Target, a peroxiredoxin from Lactobacillales: MELVLREKGVELVHPAGNWVLKQDIGYSPVEALVASVAGCSIYVYKSILEKSDIAFELVDAIVTYTRDDAKKARPVNQISITFRMRVAVSDQAKVSRAARMIAPNCPVIQTLDKAVVVEELVSFVD

Starting design, a minibinder of 64 residues: LEEIVRAAQRGEITQAMAYQAVAEMRQEFGDDPLIDMFEDYLNHGGDDPESMEEFLEFILEVLN

Here is the predicted structure of the unmutated complex.
Amino acid sequence: MELVLREKGVELVHPAGNWVLKQDIGYSPVEALVASVAGCSIYVYKSILEKSDIAFELVDAIVTYTRDDAKKARPVNQISITFRMRVAVSDQAKVSRAARMIAPNCPVIQTLDKAVVVEELVSFVD
Amino acid sequence: LEEIVRAAQRGEITQAMAYQAVAEMRQEFGDDPLIDMFEDYLNHGGDDPESMEEFLEFILEVLN
């Protein structure tokens, strides 16, 4: 995996197109970290629900985060992911419970410092 | 199995008890990808009592 410094900023080299790790042109390094948590969470959630034979549609996932202003480096201290899910009413309780299984099965979340709070929330849509 | 679930609900479950629960669930329900997922968690050093409780309760809710 290769990173280069270009006129636009730091770029992650990729055959399908380089990722510009600069806010406004692309996503910043902090935003890329947060996105990796959300992306891993989606894959883990999908895997759990498929293993459970639950029919579902993920409409999207919205991720937000905060940083700790009490520390000089202002590290990420909270990440909140909301999955918008289309699921039969009879399965919605199981799908909500399955969201609590994401963190122990997600290598990205398990890599984070334990002080980082990660919330996995579910919203059901018609 | 019920005894292990009760211990888990009290926060008293250990990895040893969790492995026993895996064996008992396989005896009752057969091979299942959810049971395999729980065993894989344990095999990689998973030992958090809250996570082990969530595994047990979720798997039993799906398979029962």

The site is mostly helical. One stretch of the target supplies I48, K51, S52 and the loop residue I54, and another supplies K94, R97, A98, R100, M101, P104 and N105, so nonpolar side chains lie among positively charged ones. All structures and binding effects here are computed, and none has been measured. The starting design cannot be placed on the target with confidence. Mutations are always in the binder.

The modeled complex suggests that Q9->E + E61->L leaves binding about where it is in the starting design. E9, in helix 1, makes no lasting contact, while L61, in helix 4, lies against target K94 and R97. Leucine can pack along the carbon stems of these basic residues, but the pair brings no clear gain and is not kept.

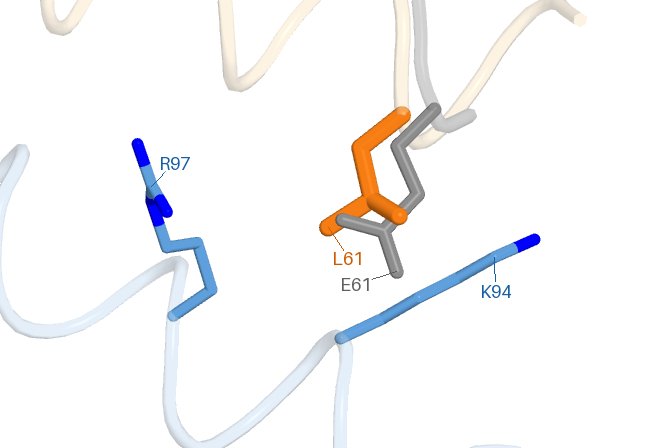
E61->L beside target K94 and R97, with the old side chain in gray, the new one in orange and target residues in blue. In every panel, a dashed line is a polar contact in that particular model; the description keeps to bonds found in a majority of the models.

With D32->S + S51->T, the binder is predicted to bind more readily than the starting design. It now has a defined pose, in which T51 of helix 4 rests on target P104 and the loop residue S32 has no steady partner. Threonine's extra methyl may suit the proline ring, though either mutation could be responsible. This becomes the best design so far.

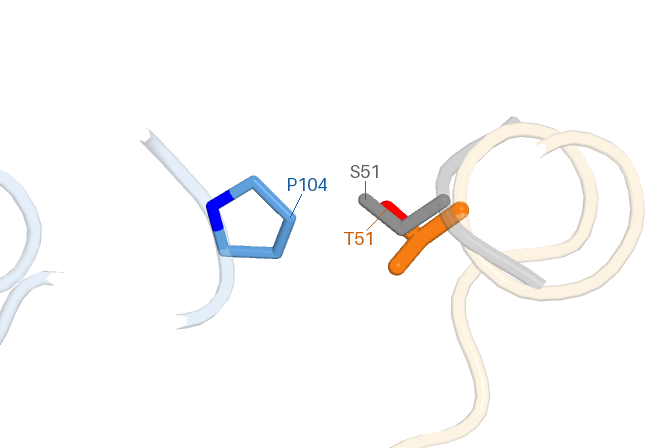
S51->T beside target P104.

If E54->Y + F55->L is introduced, binding is expected to weaken. In helix 4, E54 lies against target R100 and forms a salt bridge with it, and F55 touches target M101. The mutant gives up both that charge and the ring at 55, and can no longer be placed reliably. Either loss could matter, and both mutations are dropped.

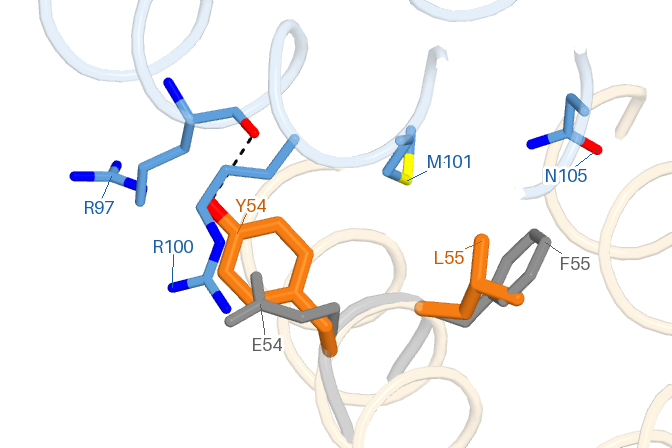
E54->Y + F55->L with target R97, R100, M101 and N105.

Against the best design so far, F58->W likely loses on predicted binding. F58, in helix 4, nestles among target I48, R97, A98 and M101, spanning both stretches of the site. With tryptophan there is no dependable pose, perhaps because the larger ring does not fit. F58 stays.

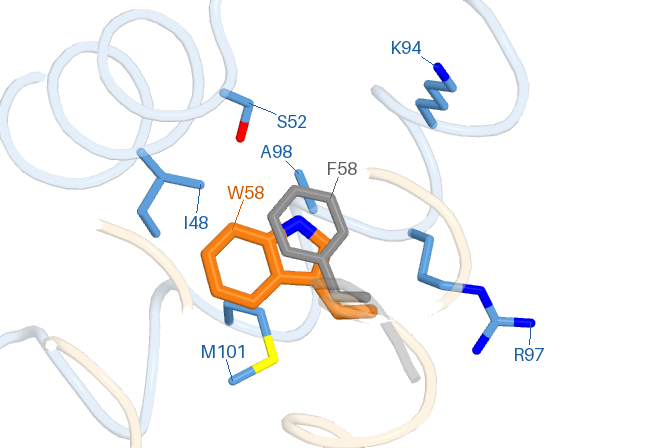
F58->W among target I48, R97, A98 and M101.

Predicted affinity after P33->Q + F58->W is reduced. P33, in helix 3, normally leans on target K51, and the mutant has no settled position on the target. Since tryptophan at 58 is unfavorable alone, this says little about glutamine at 33. Neither is kept.

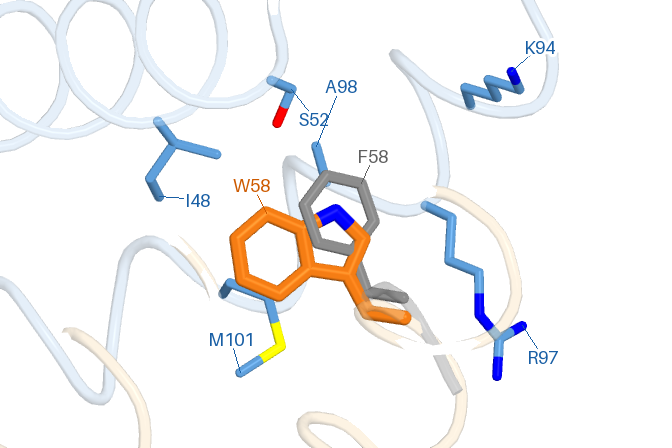
F58->W with target I48, S52, K94, R97, A98 and M101.

The modeling suggests that F58->W + V62->S greatly loosens binding. V62, near the end of helix 4, touches target S52 before the change, and afterward the pose is uncertain. The drop is larger than with tryptophan alone, so a small polar serine may remove useful packing one turn from position 58. The pair is discarded.

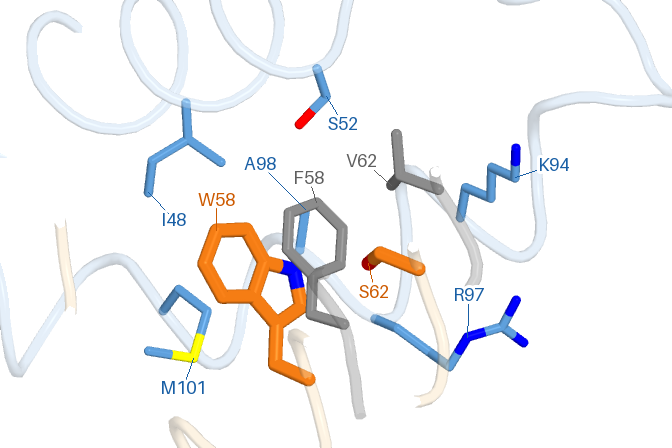
F58->W + V62->S with target I48, S52, K94, R97, A98 and M101.

Carrying F55->E + E57->R, the binder is predicted to bind less readily. F55 had covered target M101, and E57, also in helix 4, had formed a salt bridge with target R97; the mutant finds no convincing pose. A carboxylate beside methionine and an arginine facing arginine are both plausible mismatches, but their effects cannot be separated. Neither carries forward.

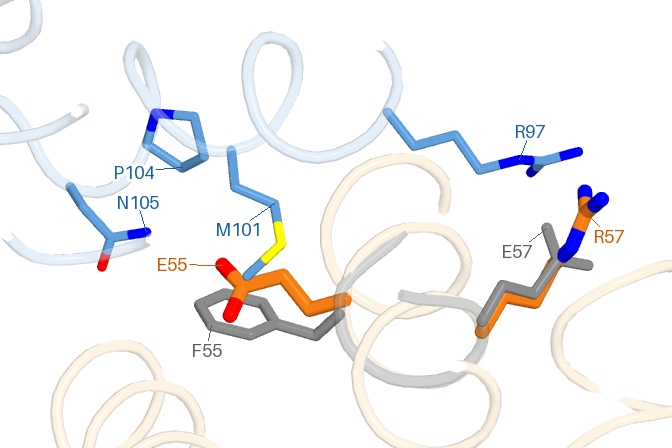
F55->E + E57->R with target R97, M101, P104 and N105.

If V62->I is introduced, binding is expected to stay about the same. The longer isoleucine keeps valine's contact with target S52 and also reaches target K94, while binder E61 stops packing against that lysine. Gain and loss may cancel, and the best design so far is unchanged.

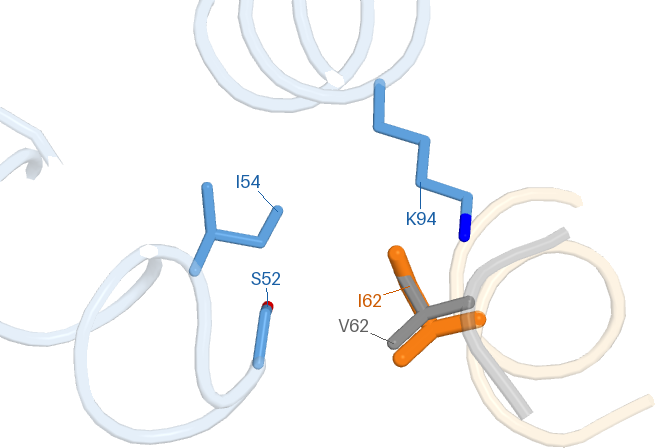
V62->I with target S52, I54 and K94.

Against the best design so far, E57->S likely ties on computed binding. The salt bridge to target R97 becomes a hydrogen bond from serine, which suggests that a neutral polar partner is enough here. E57 is retained.

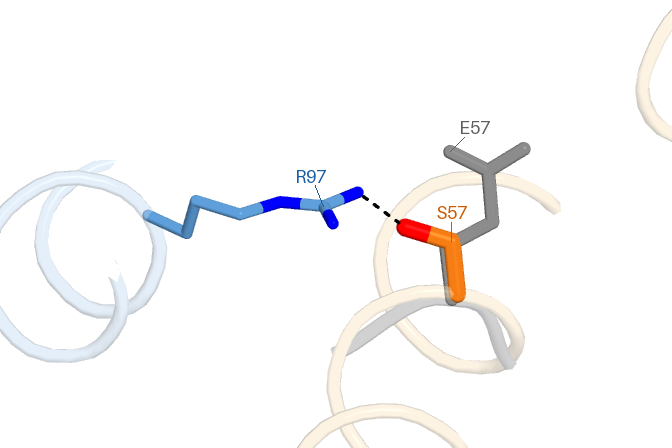
E57->S beside target R97.

Predicted affinity after E61->L + V62->I is improved. E61 had touched target K94 and formed a salt bridge with target R97. L61 packs against both, and I62 adds target K94 to its contact with target S52. The two aliphatic side chains may form a continuous surface under the lysine and arginine stems. Isoleucine alone ties, so leucine seems to contribute in its company, although leucine gave no gain alongside Q9->E in the starting design. Both mutations join the best design so far.

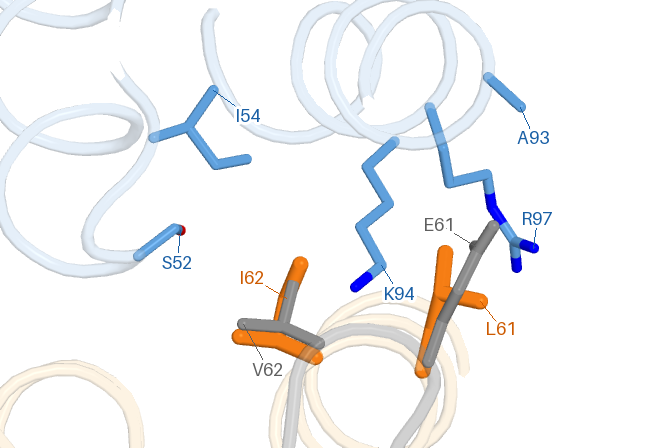
E61->L + V62->I with target S52, I54, A93, K94 and R97.

The modeling suggests that F55->H loosens binding sharply. Phenylalanine's contact with target M101 gives way to a complex with no reliable arrangement. Histidine is aromatic but smaller and more polar, and probably makes a poorer partner for methionine. It is not adopted.

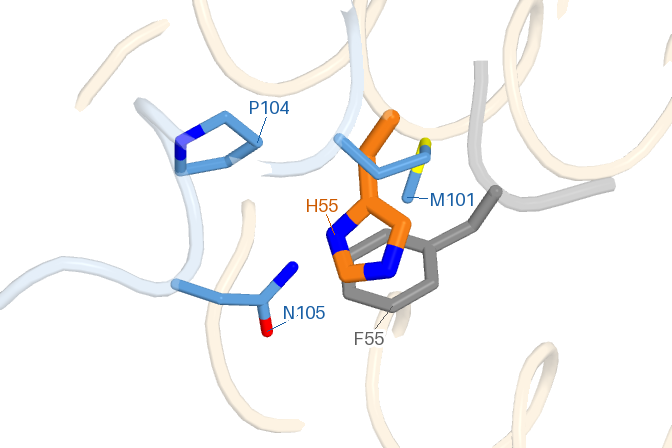
F55->H laid onto the earlier design's pose, with target M101, P104 and N105.

With F58->T, the binder is predicted to bind less readily. Threonine still touches target R97 and M101 and adds a hydrogen bond to R97, but loses the ring's contacts with target I48 and A98. Elsewhere, binder M37, E54 and F55 gain packing against target K51, R100 and P104, respectively. These additions apparently cannot make up for the space left empty, and F58 stays.

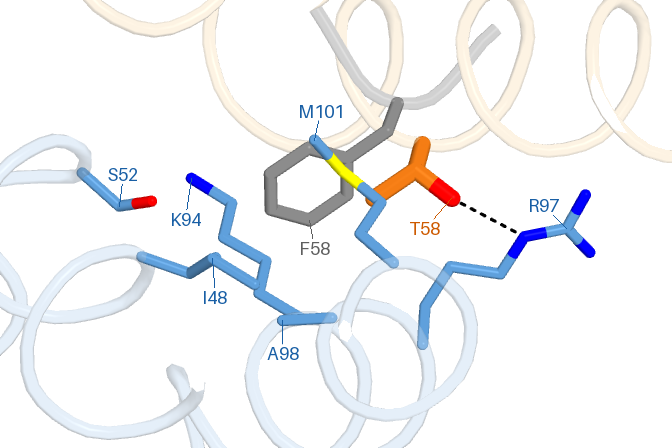
F58->T among target I48, R97, A98 and M101.

If L34->D + E57->W is introduced, binding is expected to weaken greatly. L34, in helix 3, had rested on target K51 and S52, and E57 had paired with target R97. The mutant cannot be placed with confidence. Aspartate removes nonpolar surface and tryptophan puts bulk where a polar contact was, so either could be to blame. Both are dropped.

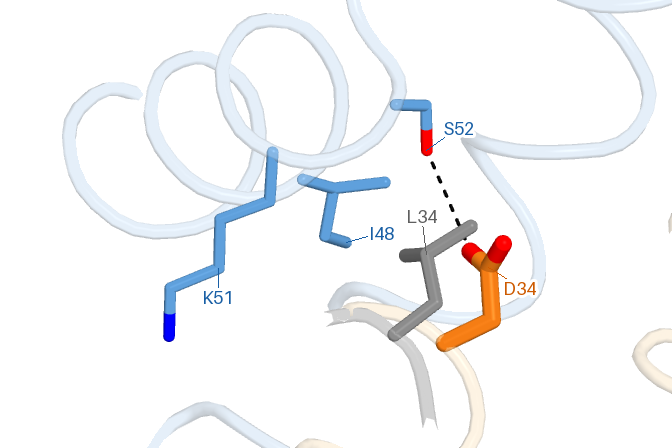
L34->D with target I48, K51 and S52.

Against the best design so far, E54->D likely ties on modeled binding. In this design E54 forms its salt bridge with target R97. Aspartate keeps that bridge and adds a backbone hydrogen bond to the same residue, suggesting that charge matters more here than length. E54 is retained.

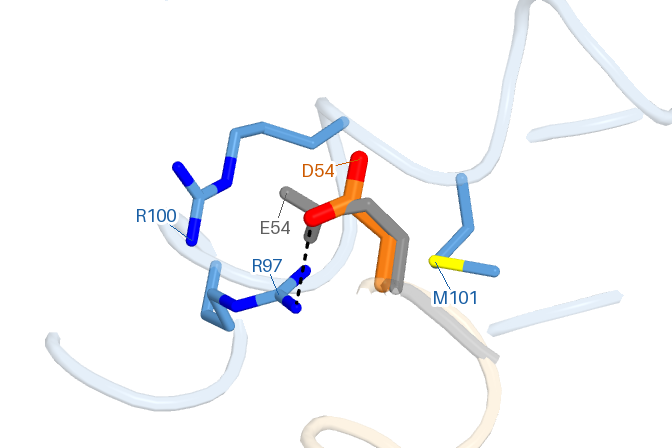
E54->D with target R97, R100 and M101.

Computed affinity after F55->Y is improved. Tyrosine keeps the ring against target M101 and adds a hydrogen bond to target N105. Binder E54 also gains a backbone hydrogen bond to target R97, while binder M37 loses touch with target I48. Unlike histidine, tyrosine offers a polar group while preserving the whole benzene ring, which probably suits this border between nonpolar and polar surface. The mutant becomes the best design so far.

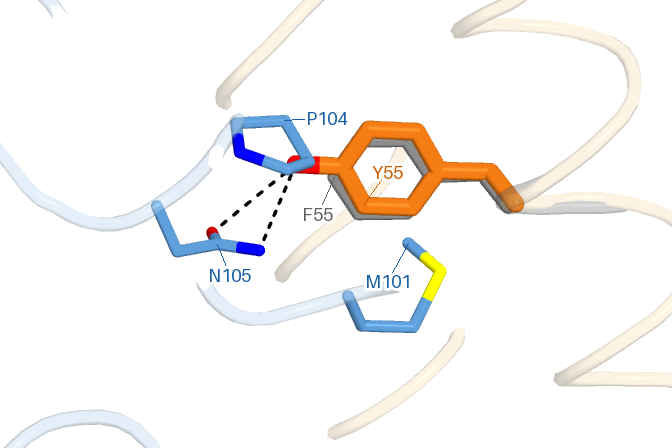
F55->Y with target M101, P104 and N105.

The modeled complex suggests that T51->F + Y55->F loosens binding. F51 touches target A103 as well as P104, which threonine already reached. F55 lies against target M101, P104 and N105, and binder M37 and Y41 pick up target I48 and P104, respectively. However, the hydrogen bond to N105 is gone, as is the backbone hydrogen bond between binder E54 and target R97. Undoing the tyrosine could explain the decline, leaving the effect of F51 unclear. T51 and Y55 stay.

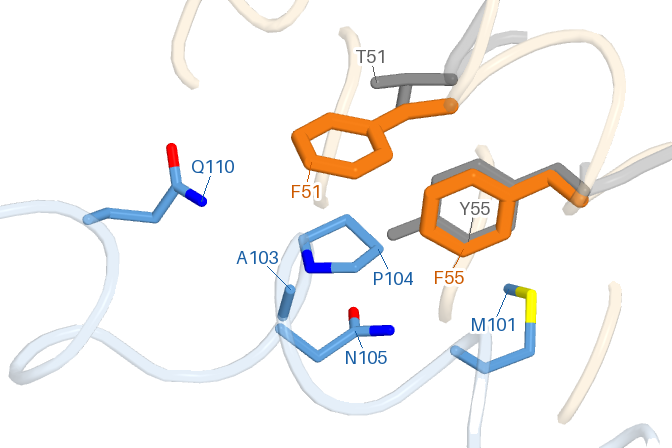
T51->F + Y55->F with target M101, A103, P104 and N105.

With E53->R, the binder is predicted to bind more readily. Position 53 is in helix 4, but neither glutamate nor arginine holds a steady contact with the target, so the contacts do not explain the gain. The mutation is kept.

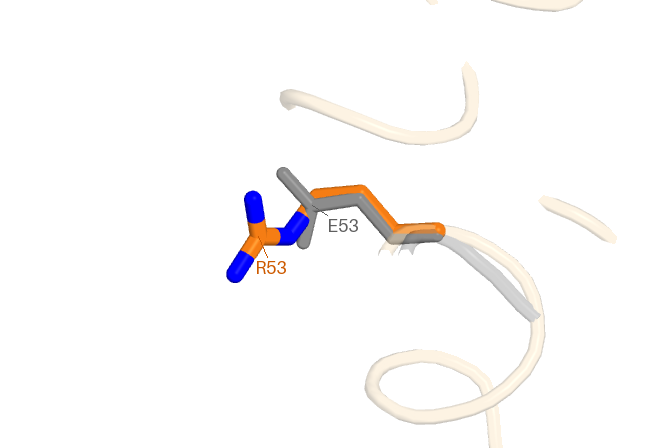
E53->R, with no target residue near enough to be drawn.

The best design overall carries D32->S + S51->T + E53->R + F55->Y + E61->L + V62->I. It is predicted to bind far better than the starting design, and its interface is modeled with confidence.

Final sequence: LEEIVRAAQRGEITQAMAYQAVAEMRQEFGDSPLIDMFEDYLNHGGDDPETMREYLEFILLILN

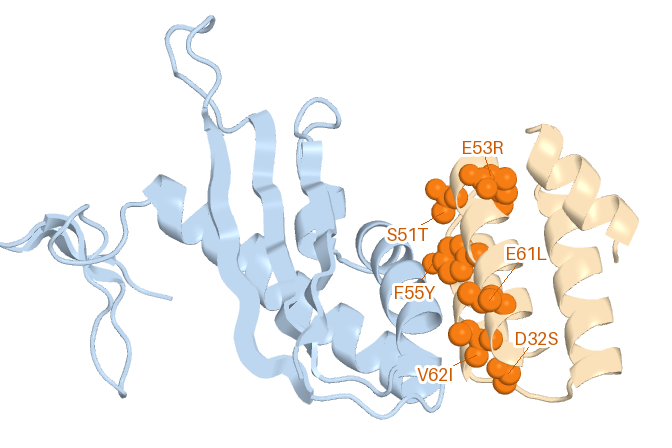
The whole final complex, with the target in pale blue, the binder in pale orange and side chains that differ from the start as orange spheres.

The predictions favor an interface carried by binder helix 4. At its center, phenylalanine at 58 fits among target I48, R97, A98 and M101, and tyrosine at 55 covers target M101 while hydrogen bonding to N105. Leucine at 61 with isoleucine at 62 provides aliphatic packing against target S52, K94 and R97. An acidic residue suits position 54, where the final glutamate pairs with target R97 and R100, and position 57 accepts glutamate or serine. At the edges, binder T51 meets target P104, while in helix 3 P33 rests on target K51, L34 on K51 and S52, and M37 on N105. Arginine at 53 is favored without an evident contact.

The predictions disfavor tryptophan or threonine at 58 and histidine at 55. Leucine or glutamate at 55, tyrosine at 54, arginine or tryptophan at 57, aspartate at 34 and serine at 62 also warrant caution, although each appears only in a double mutant. Basic as the site is, the models mainly favor well-fitted nonpolar and aromatic side chains, with polar groups placed where the target offers a partner.